A methionine on a strand of the target, flanked by an arginine, a phenylalanine and an isoleucine, lay in the middle of the site. The target was the red algal small ribosomal subunit protein bS6c, or possibly one domain of it.

Target sequence: MITTQKQLVLTKYETIIILKSDLSEDNITELIDKYQEVLAKNHTKNIFIQNRGRRHLIYPIKQYHDGIFIQINYEANGILVNLFAKLLKFDENVLRFMTIKNMLEKL

Starting 70-residue minibinder: DPAKEEIVELFKQYLASLEDHVGKVFEFDEDFKKASPEETKEYIIKFLKNNGIPLPSELKKLFKKYLDNQ

Backbone model:
């Protein structure tokens, strides 16, 4: 019996990214394209990216009082989620991010 | 339920802003997804307590606005 690798099992994820509010619209577009490309290259399905807009932060982050919120819904394995988290952690344009597992159900 | 939607959106915004949890993957179970607005309030309070995260006044205001109807 040949054991099939579980790398093809995909789970629903939602990543919320808070970008620096002083980024230009061109910079934001370039970042979104970068994120979509990274996800698409790595066996991700059903990528849906929403620019939720500029929002006032409940608490200032690194002296920013506003942030640009990007919501990305996607289906991936855990290896990709870790890769994406590393990309975001080292991106100087990213103030904060958070990932939620299994949050694709529409309200 | 617009009340639940607003509460959950503010909850997610708050969690995303926290430095100590950057890069962590949170999972909310099916009970949270199907919860009534009152059950959602209880879940959020328990979740924040269990993770050592303070309950922000903005969430308290929403709970009062939408869930303290008698």
């Amino acid at each position: 019996m040949i054991t099939t690798q579980k790398q093809l099992v995909l789970t629903k994820y939602e990543t919320i990214i808070i970008l620096k509010s002083d980024l230009s619209e061109d910079n934001i577009t370039e970042l979104i394209d970068k994120y979509q490309e990274v996800l698409a290259k790595n066996h991700t399905k059903n990528i849906f990216i929403q620019n939720r807009g500029r929002r006032h932060l409940i608490y200032p982050i690194k002296q920013y009082h506003d942030g640009i919120f990007i919501q990305i819904n996607y289906e991936a394995n855990g290896i990709l989620v870790n890769l994406f988290a590393k990309l975001l952690k080292f991106d100087e344009n990213v103030l904060r991010f958070m990932t939620i597992k299994n949050m694709l159900e529409k309200l | 339920d617009p009340a639940k939607e607003e509460i959950v959106e503010l909850f997610k915004q708050y969690l995303a802003s926290l430095e100590d949890h950057v890069g962590k993957v949170f999972e909310f179970d099916e009970d949270f997804k199907k919860a009534s607005p009152e059950e959602t309030k209880e879940y959020i309070i328990k979740f924040l307590k269990n993770n050592g995260i303070p309950l922000p006044s903005e969430l308290k205001k929403l709970f009062k606005k939408y869930l303290d109807n008698q």

The binder's first helix and the following loop covered the target's Met98 and its neighbours. All structures and binding effects here were computed rather than measured, and may be mistaken.

## Mutant 1: E9D

Introduced into this binder, E9D was predicted to be neutral for binding. Glu9, in the first helix, had formed a salt bridge with the target's Arg52. The shorter aspartate kept it and added Arg55, while binder Lys33 lost target Asn102. Either acid seemed to suit these arginines, and the starting design stayed.

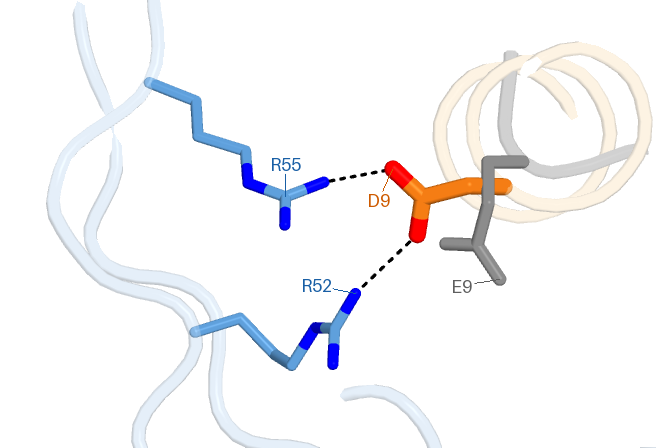
E9D beside target Arg52 and Arg55, with the old side chain gray, the new one orange and target residues blue. Each close-up shows one of several predicted models, with close polar atoms joined by dashes; the text follows the consensus of the predictions, so the two can differ.

## Mutant 2: V22P, D29N, E38K

With V22P, D29N and E38K engineered in, the target was expected to find the binder an essentially unchanged partner. The binder's loop residue Val22 had rested against target Arg96 and Phe97, whereas proline only grazed Phe97. Binder Asn29 brushed target Asn102, and position 38 stayed clear. None was kept.

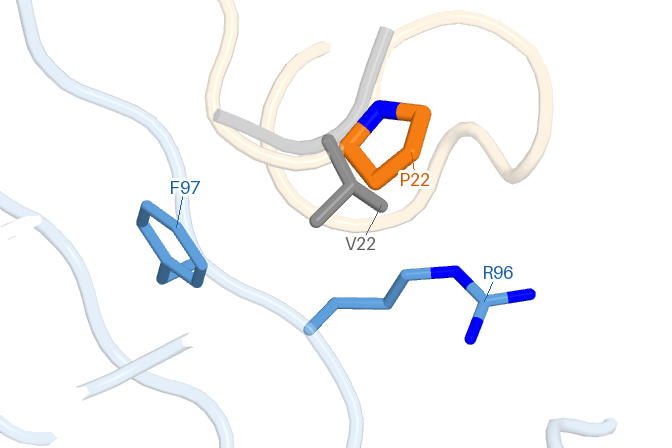
V22P with target Arg96 and Phe97.

## Mutant 3: L18G

The L18G mutant was classified as affinity-reducing in the prediction, and was dropped. Binder Leu18 had only skimmed target Arg96, yet no reliable complex emerged with glycine. That light contact explained little; glycine may have made the loop too flexible.

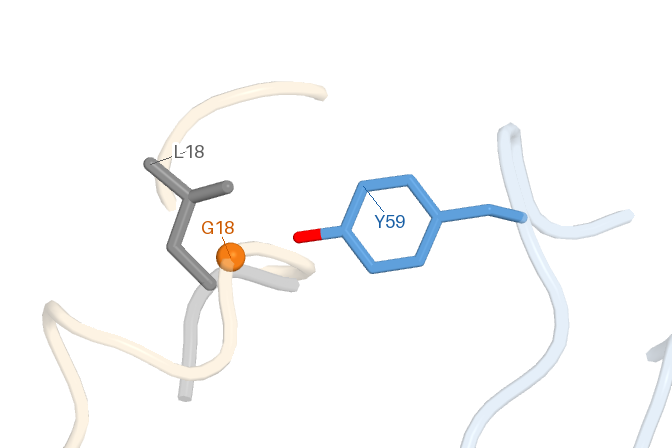
L18G near target Tyr59.

## Mutant 4: K12A, E19R, P56A

Bearing K12A, E19R and P56A, the binder was predicted to bind less strongly, could not be placed reliably and was discarded. Its Lys12 had paired with target Glu14 and lain against Ile16 and Ile100, its Glu19 had paired with target Arg96, and its Pro56 had made no lasting contact. Removing both salt bridges and putting arginine beside arginine were plausible costs, but could not be separated.

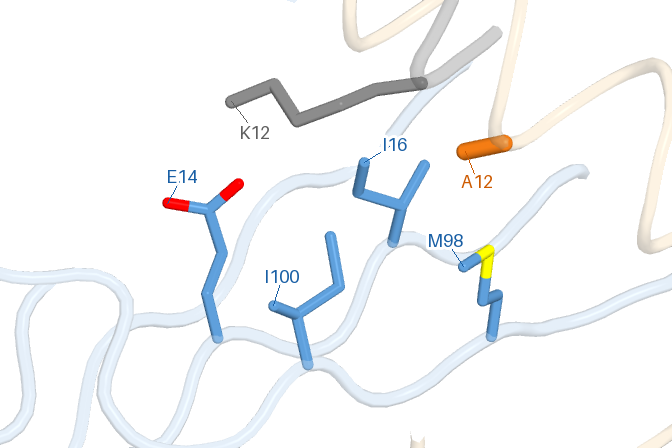
K12A with target Glu14, Ile16, Met98 and Ile100.

## Mutant 5: V22D

The V22D variant was modelled as a far better binder than the running best, and replaced it. Aspartate traded valine's contacts with target Arg96 and Phe97 for a salt bridge to Lys89, and binder Leu18 gained a backbone hydrogen bond to target Arg96. An acid probably suited this basic neighbourhood better than a hydrocarbon.

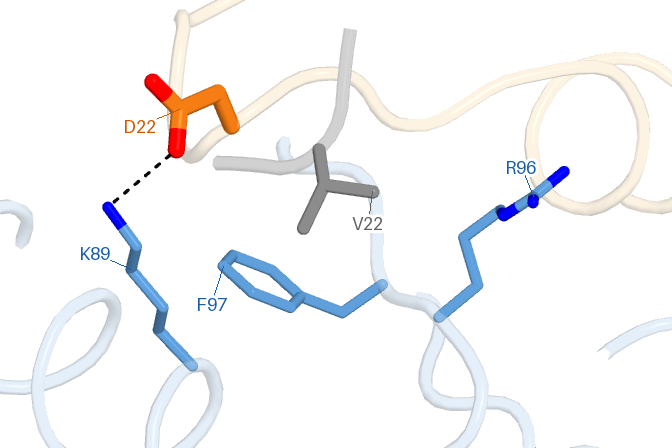
V22D with target Lys89, Arg96 and Phe97.

## Mutant 6: E19I, G23F, V25W

Together, E19I, G23F and V25W weakened predicted binding and were not kept. In the binder's loop, Ile19 grazed target Arg96 and Met98, Phe23 reached Asn82 and Ala85, and Trp25 added Thr99 to valine's partners, Tyr13 and Lys101. However, binder His21 and Phe26 both left target Met98, suggesting that the added bulk displaced the loop.

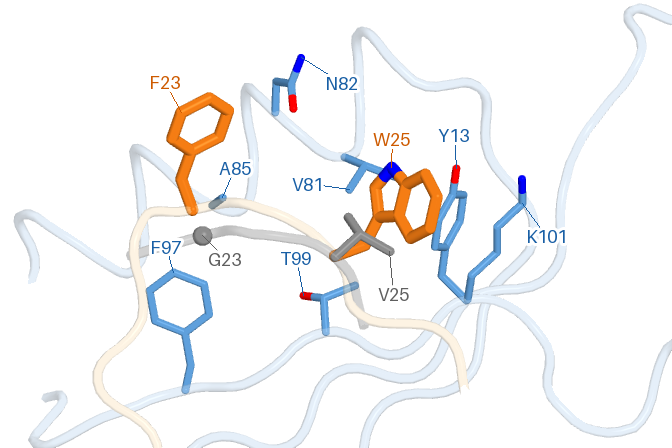
V25W and G23F with target residues including Tyr13, Asn82, Ala85, Thr99 and Lys101.

## Mutant 7: L15I, F28I, P56W

Introducing L15I, F28I and P56W was a large setback for computed binding, leaving no credible complex and nothing to carry forward. Binder Leu15, Phe28 and Pro56 had touched target Met98, Ile100 and Ile58, respectively. The replacements were all hydrophobic, so shape was the likelier problem, though no single position could be blamed.

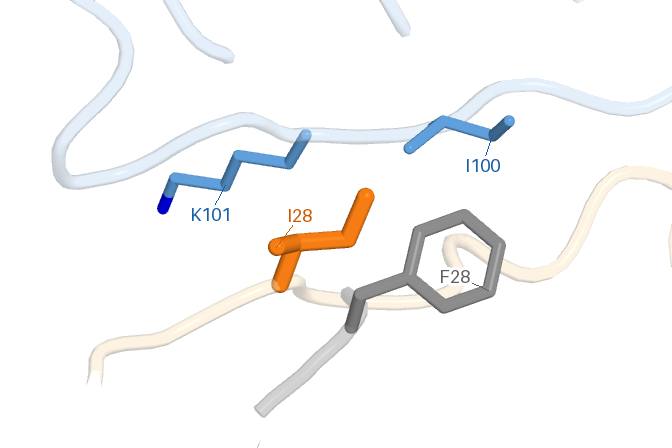
F28I with target Ile100 and Lys101.

## Mutant 8: E27T

With E27T engineered in, the target was expected to find the binder a much looser partner. The loop's Glu27 had lain along target Lys101 and hydrogen-bonded to Asn102. Threonine, which gave no dependable arrangement, presumably lacked the reach and charge to do the same. Glutamate stayed.

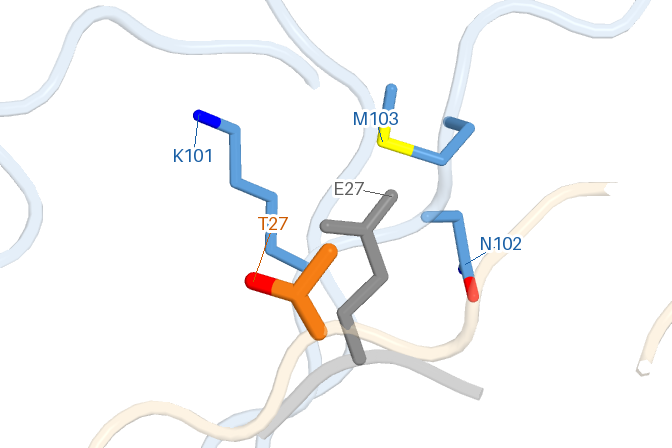
E27T with target Lys101, Asn102 and Met103.

## Mutant 9: A16L, S17I, E19D

The mutant combining A16L, S17I and E19D was classified as affinity-reducing by prediction, and was dropped. In the first helix, Leu16 extended alanine's contacts with target Ile16 and Met98 to Ile18, Phe69, Arg96 and Phe97. Binder Ile17 added target Leu57, Ile58 and Tyr59, while Asp19, like the glutamate, merely brushed Arg96. Binder Leu18 lost its backbone bond to target Arg96, so the wider contact may have meant crowding.

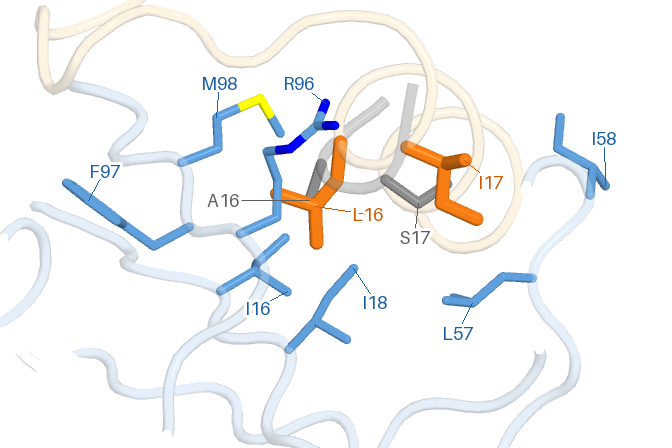
A16L and S17I with target residues including Ile16, Ile18, Leu57, Ile58 and Met98.

## Mutant 10: D20E, K33M, G52A

Bearing D20E, K33M and G52A, the binder had about the same predicted strength, and the running best stood. Positions 20 and 52 lost faint contacts with target Arg96 and Tyr59. Methionine exchanged Lys33's hydrogen bond to the target's Asn102 backbone for contact with Met103. Binder Asp22 left target Lys89 for Arg96 and the Phe97 backbone, suggesting that its salt bridge was replaceable.

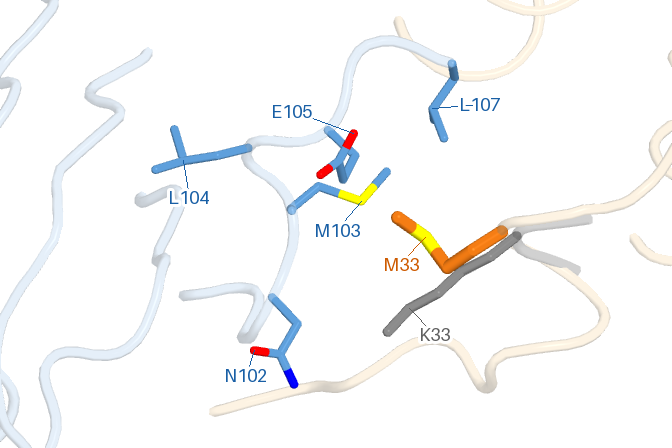
K33M with target Asn102, Met103, Leu104, Glu105 and Leu107.

## Mutant 11: H21A

The H21A variant was modelled as a far worse binder than the running best, and was rejected. The loop's His21 had leaned on target Met98, whereas alanine scarcely reached it or Phe97. The binder settled differently, and its Asp22 lost target Lys89. A ring against the methionine apparently helped seat the loop.

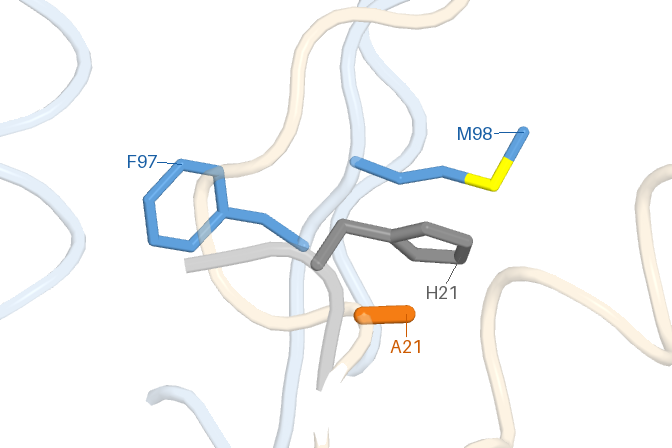
H21A with target Phe97 and Met98.

## Mutant 12: E9Y, L18D, F26Y

E9Y, L18D and F26Y jointly weakened predicted binding and were discarded. Binder Tyr9 touched target Arg52 without the salt bridge. Binder Asp18 hydrogen-bonded to target Tyr59 but gave up leucine's nonpolar contacts there and at Ile58. Binder Tyr26 kept its backbone bonds to target Thr99 and Lys101 and its contact with Met98, but lost Ile100. Any of these losses could have contributed.

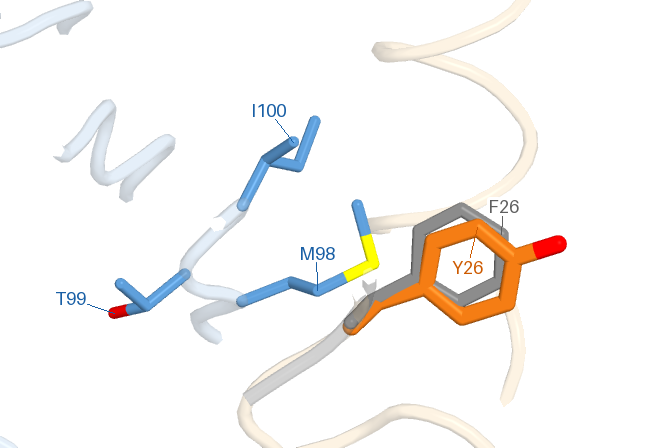
F26Y with target Met98, Thr99 and Ile100.

## Mutant 13: E19D, E27I, E58V

Introduced together, E19D, E27I and E58V were a large predicted setback, with no trustworthy complex, and were not kept. Binder Glu19 had only grazed target Arg96, but Glu27 had bonded to Asn102, and Glu58, in the third helix, had paired with Arg55. Hydrocarbons could reproduce neither polar interaction. Given E27T, position 27 was a reasonable suspect.

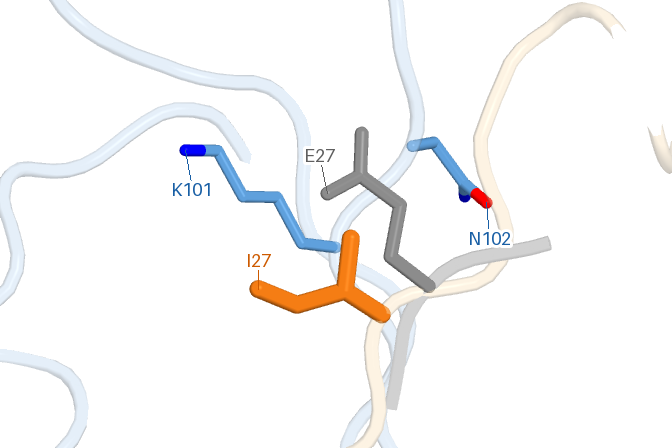
E27I with target Lys101 and Asn102.

## Mutant 14: V25W

With V25W alone engineered in, the target was expected to find the binder a far looser partner. Binder Val25 had fitted against target Tyr13 and Lys101, and tryptophan yielded no convincing placement. The indole was probably too large to fit easily, although the contacts did not explain why mutant 6 tolerated it better. Valine stayed.

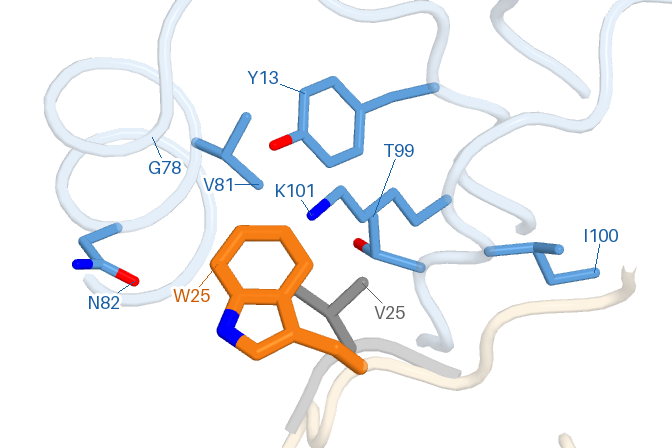
V25W with target residues including Tyr13, Val81, Thr99 and Lys101.

## Mutant 15: A16I

The A16I mutant was classified as strongly affinity-reducing in the prediction, and was dropped. Isoleucine added target Ile18, Phe97 and a backbone bond to Arg96, but binder His21, Lys33 and Glu58 lost their holds on target Met98, Asn102 and Arg55. As with leucine, a larger side chain here may have wedged the partners apart.

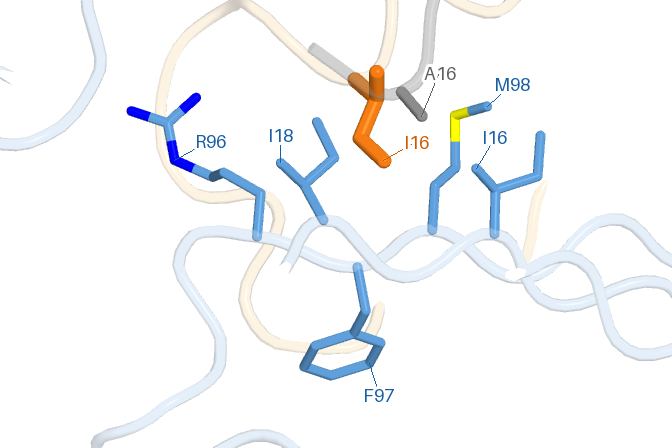
A16I with target Ile16, Ile18, Arg96, Phe97 and Met98.

## Mutant 16: E9Q, K12M, E27Q

Bearing E9Q, K12M and E27Q, the binder was predicted to bind much less strongly, had no reliable placement and was rejected. The mutations roughly preserved length but removed the charges that had faced target Arg52, Glu14 and Lys101, respectively. Charge therefore seemed important for the group, though individual shares were unknown.

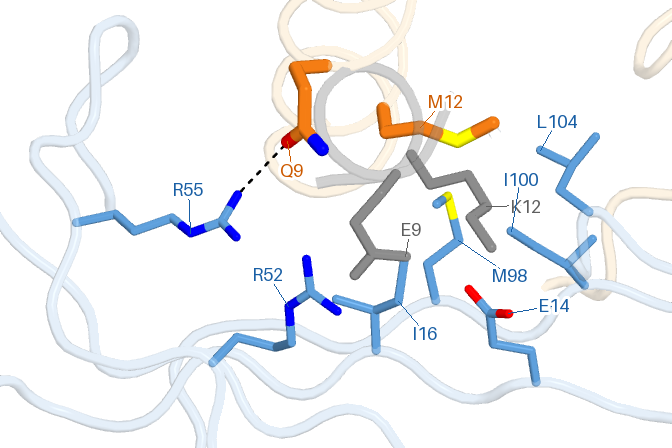
K12M and E9Q with target residues including Glu14, Ile16, Arg52, Arg55 and Ile100.

## Mutant 17: H21Y, V25I, K33S

The variant with H21Y, V25I and K33S was modelled as a better binder than the running best, and took its place. Binder Tyr21 kept a ring on target Met98, and Ile25 shifted from Tyr13 and Lys101 to Val81 and Thr99. Binder Ser33 gave up the bond to target Asn102, paired its backbone with Leu104 and touched Lys106. Binder Asp22 again left target Lys89 for Arg96 and Phe97. A snugger loop may have helped, but no mutation could be credited alone.

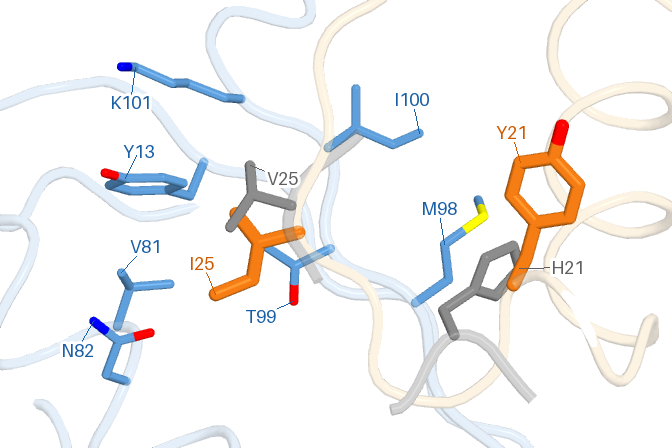
V25I and H21Y with target residues including Tyr13, Val81, Met98 and Thr99.

## Mutant 18: V8I, E38K, L67F

V8I, E38K and L67F had essentially no effect on predicted binding, and were not adopted. Binder position 8 only skimmed target Met103 with either side chain, and positions 38 and 67, in the second and third helices, stayed off the interface.

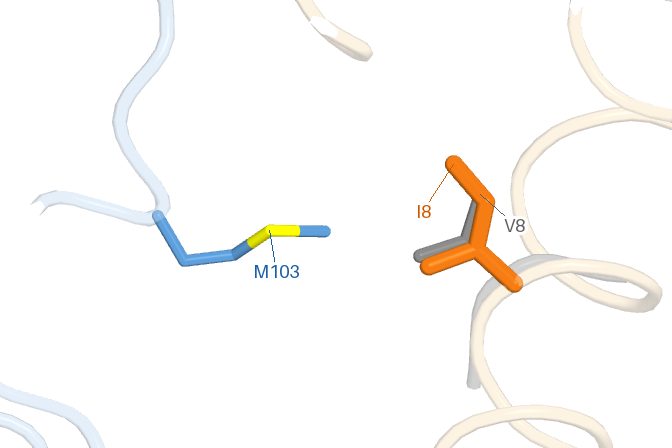
V8I beside target Met103.

## What the predictions favored

The best design overall was mutant 17, carrying H21Y, V22D, V25I and K33S. It had a confidently modelled interface and was predicted to bind far better than the start.

Final sequence: DPAKEEIVELFKQYLASLEDYDGKIFEFDEDFSKASPEETKEYIIKFLKNNGIPLPSELKKLFKKYLDNQ

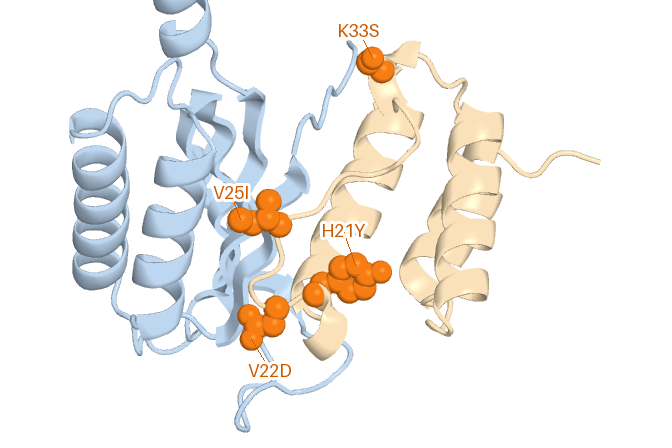
The whole final complex, with the target pale blue, the binder pale orange and side chains differing from the start as orange spheres.

The predictions favored nonpolar cover for the target's Met98 and Ile100, supplied by binder Leu15, Phe26, Phe28 and a ring at position 21. They favored a small alanine at binder position 16, leucine at 18, and valine or isoleucine at 25. Binder residues 23, 24 and 26 paired their backbones with the target strand from Phe97 to Lys101, and Ser33 did so with Leu104.

Around this core, the models preferred complementary polar groups: binder Asp22 near target Lys89 and Arg96, Glu27 by Lys101 and Asn102, Lys12 against Glu14, and either acid at position 9 facing Arg52. The clearest changes to avoid were bulk at binder position 16, tryptophan at 25, glycine at 18, loss of the ring at 21 and replacement of Glu27. Extra contact was no guarantee of better predicted binding, particularly when it came at the expense of the loop's existing hold.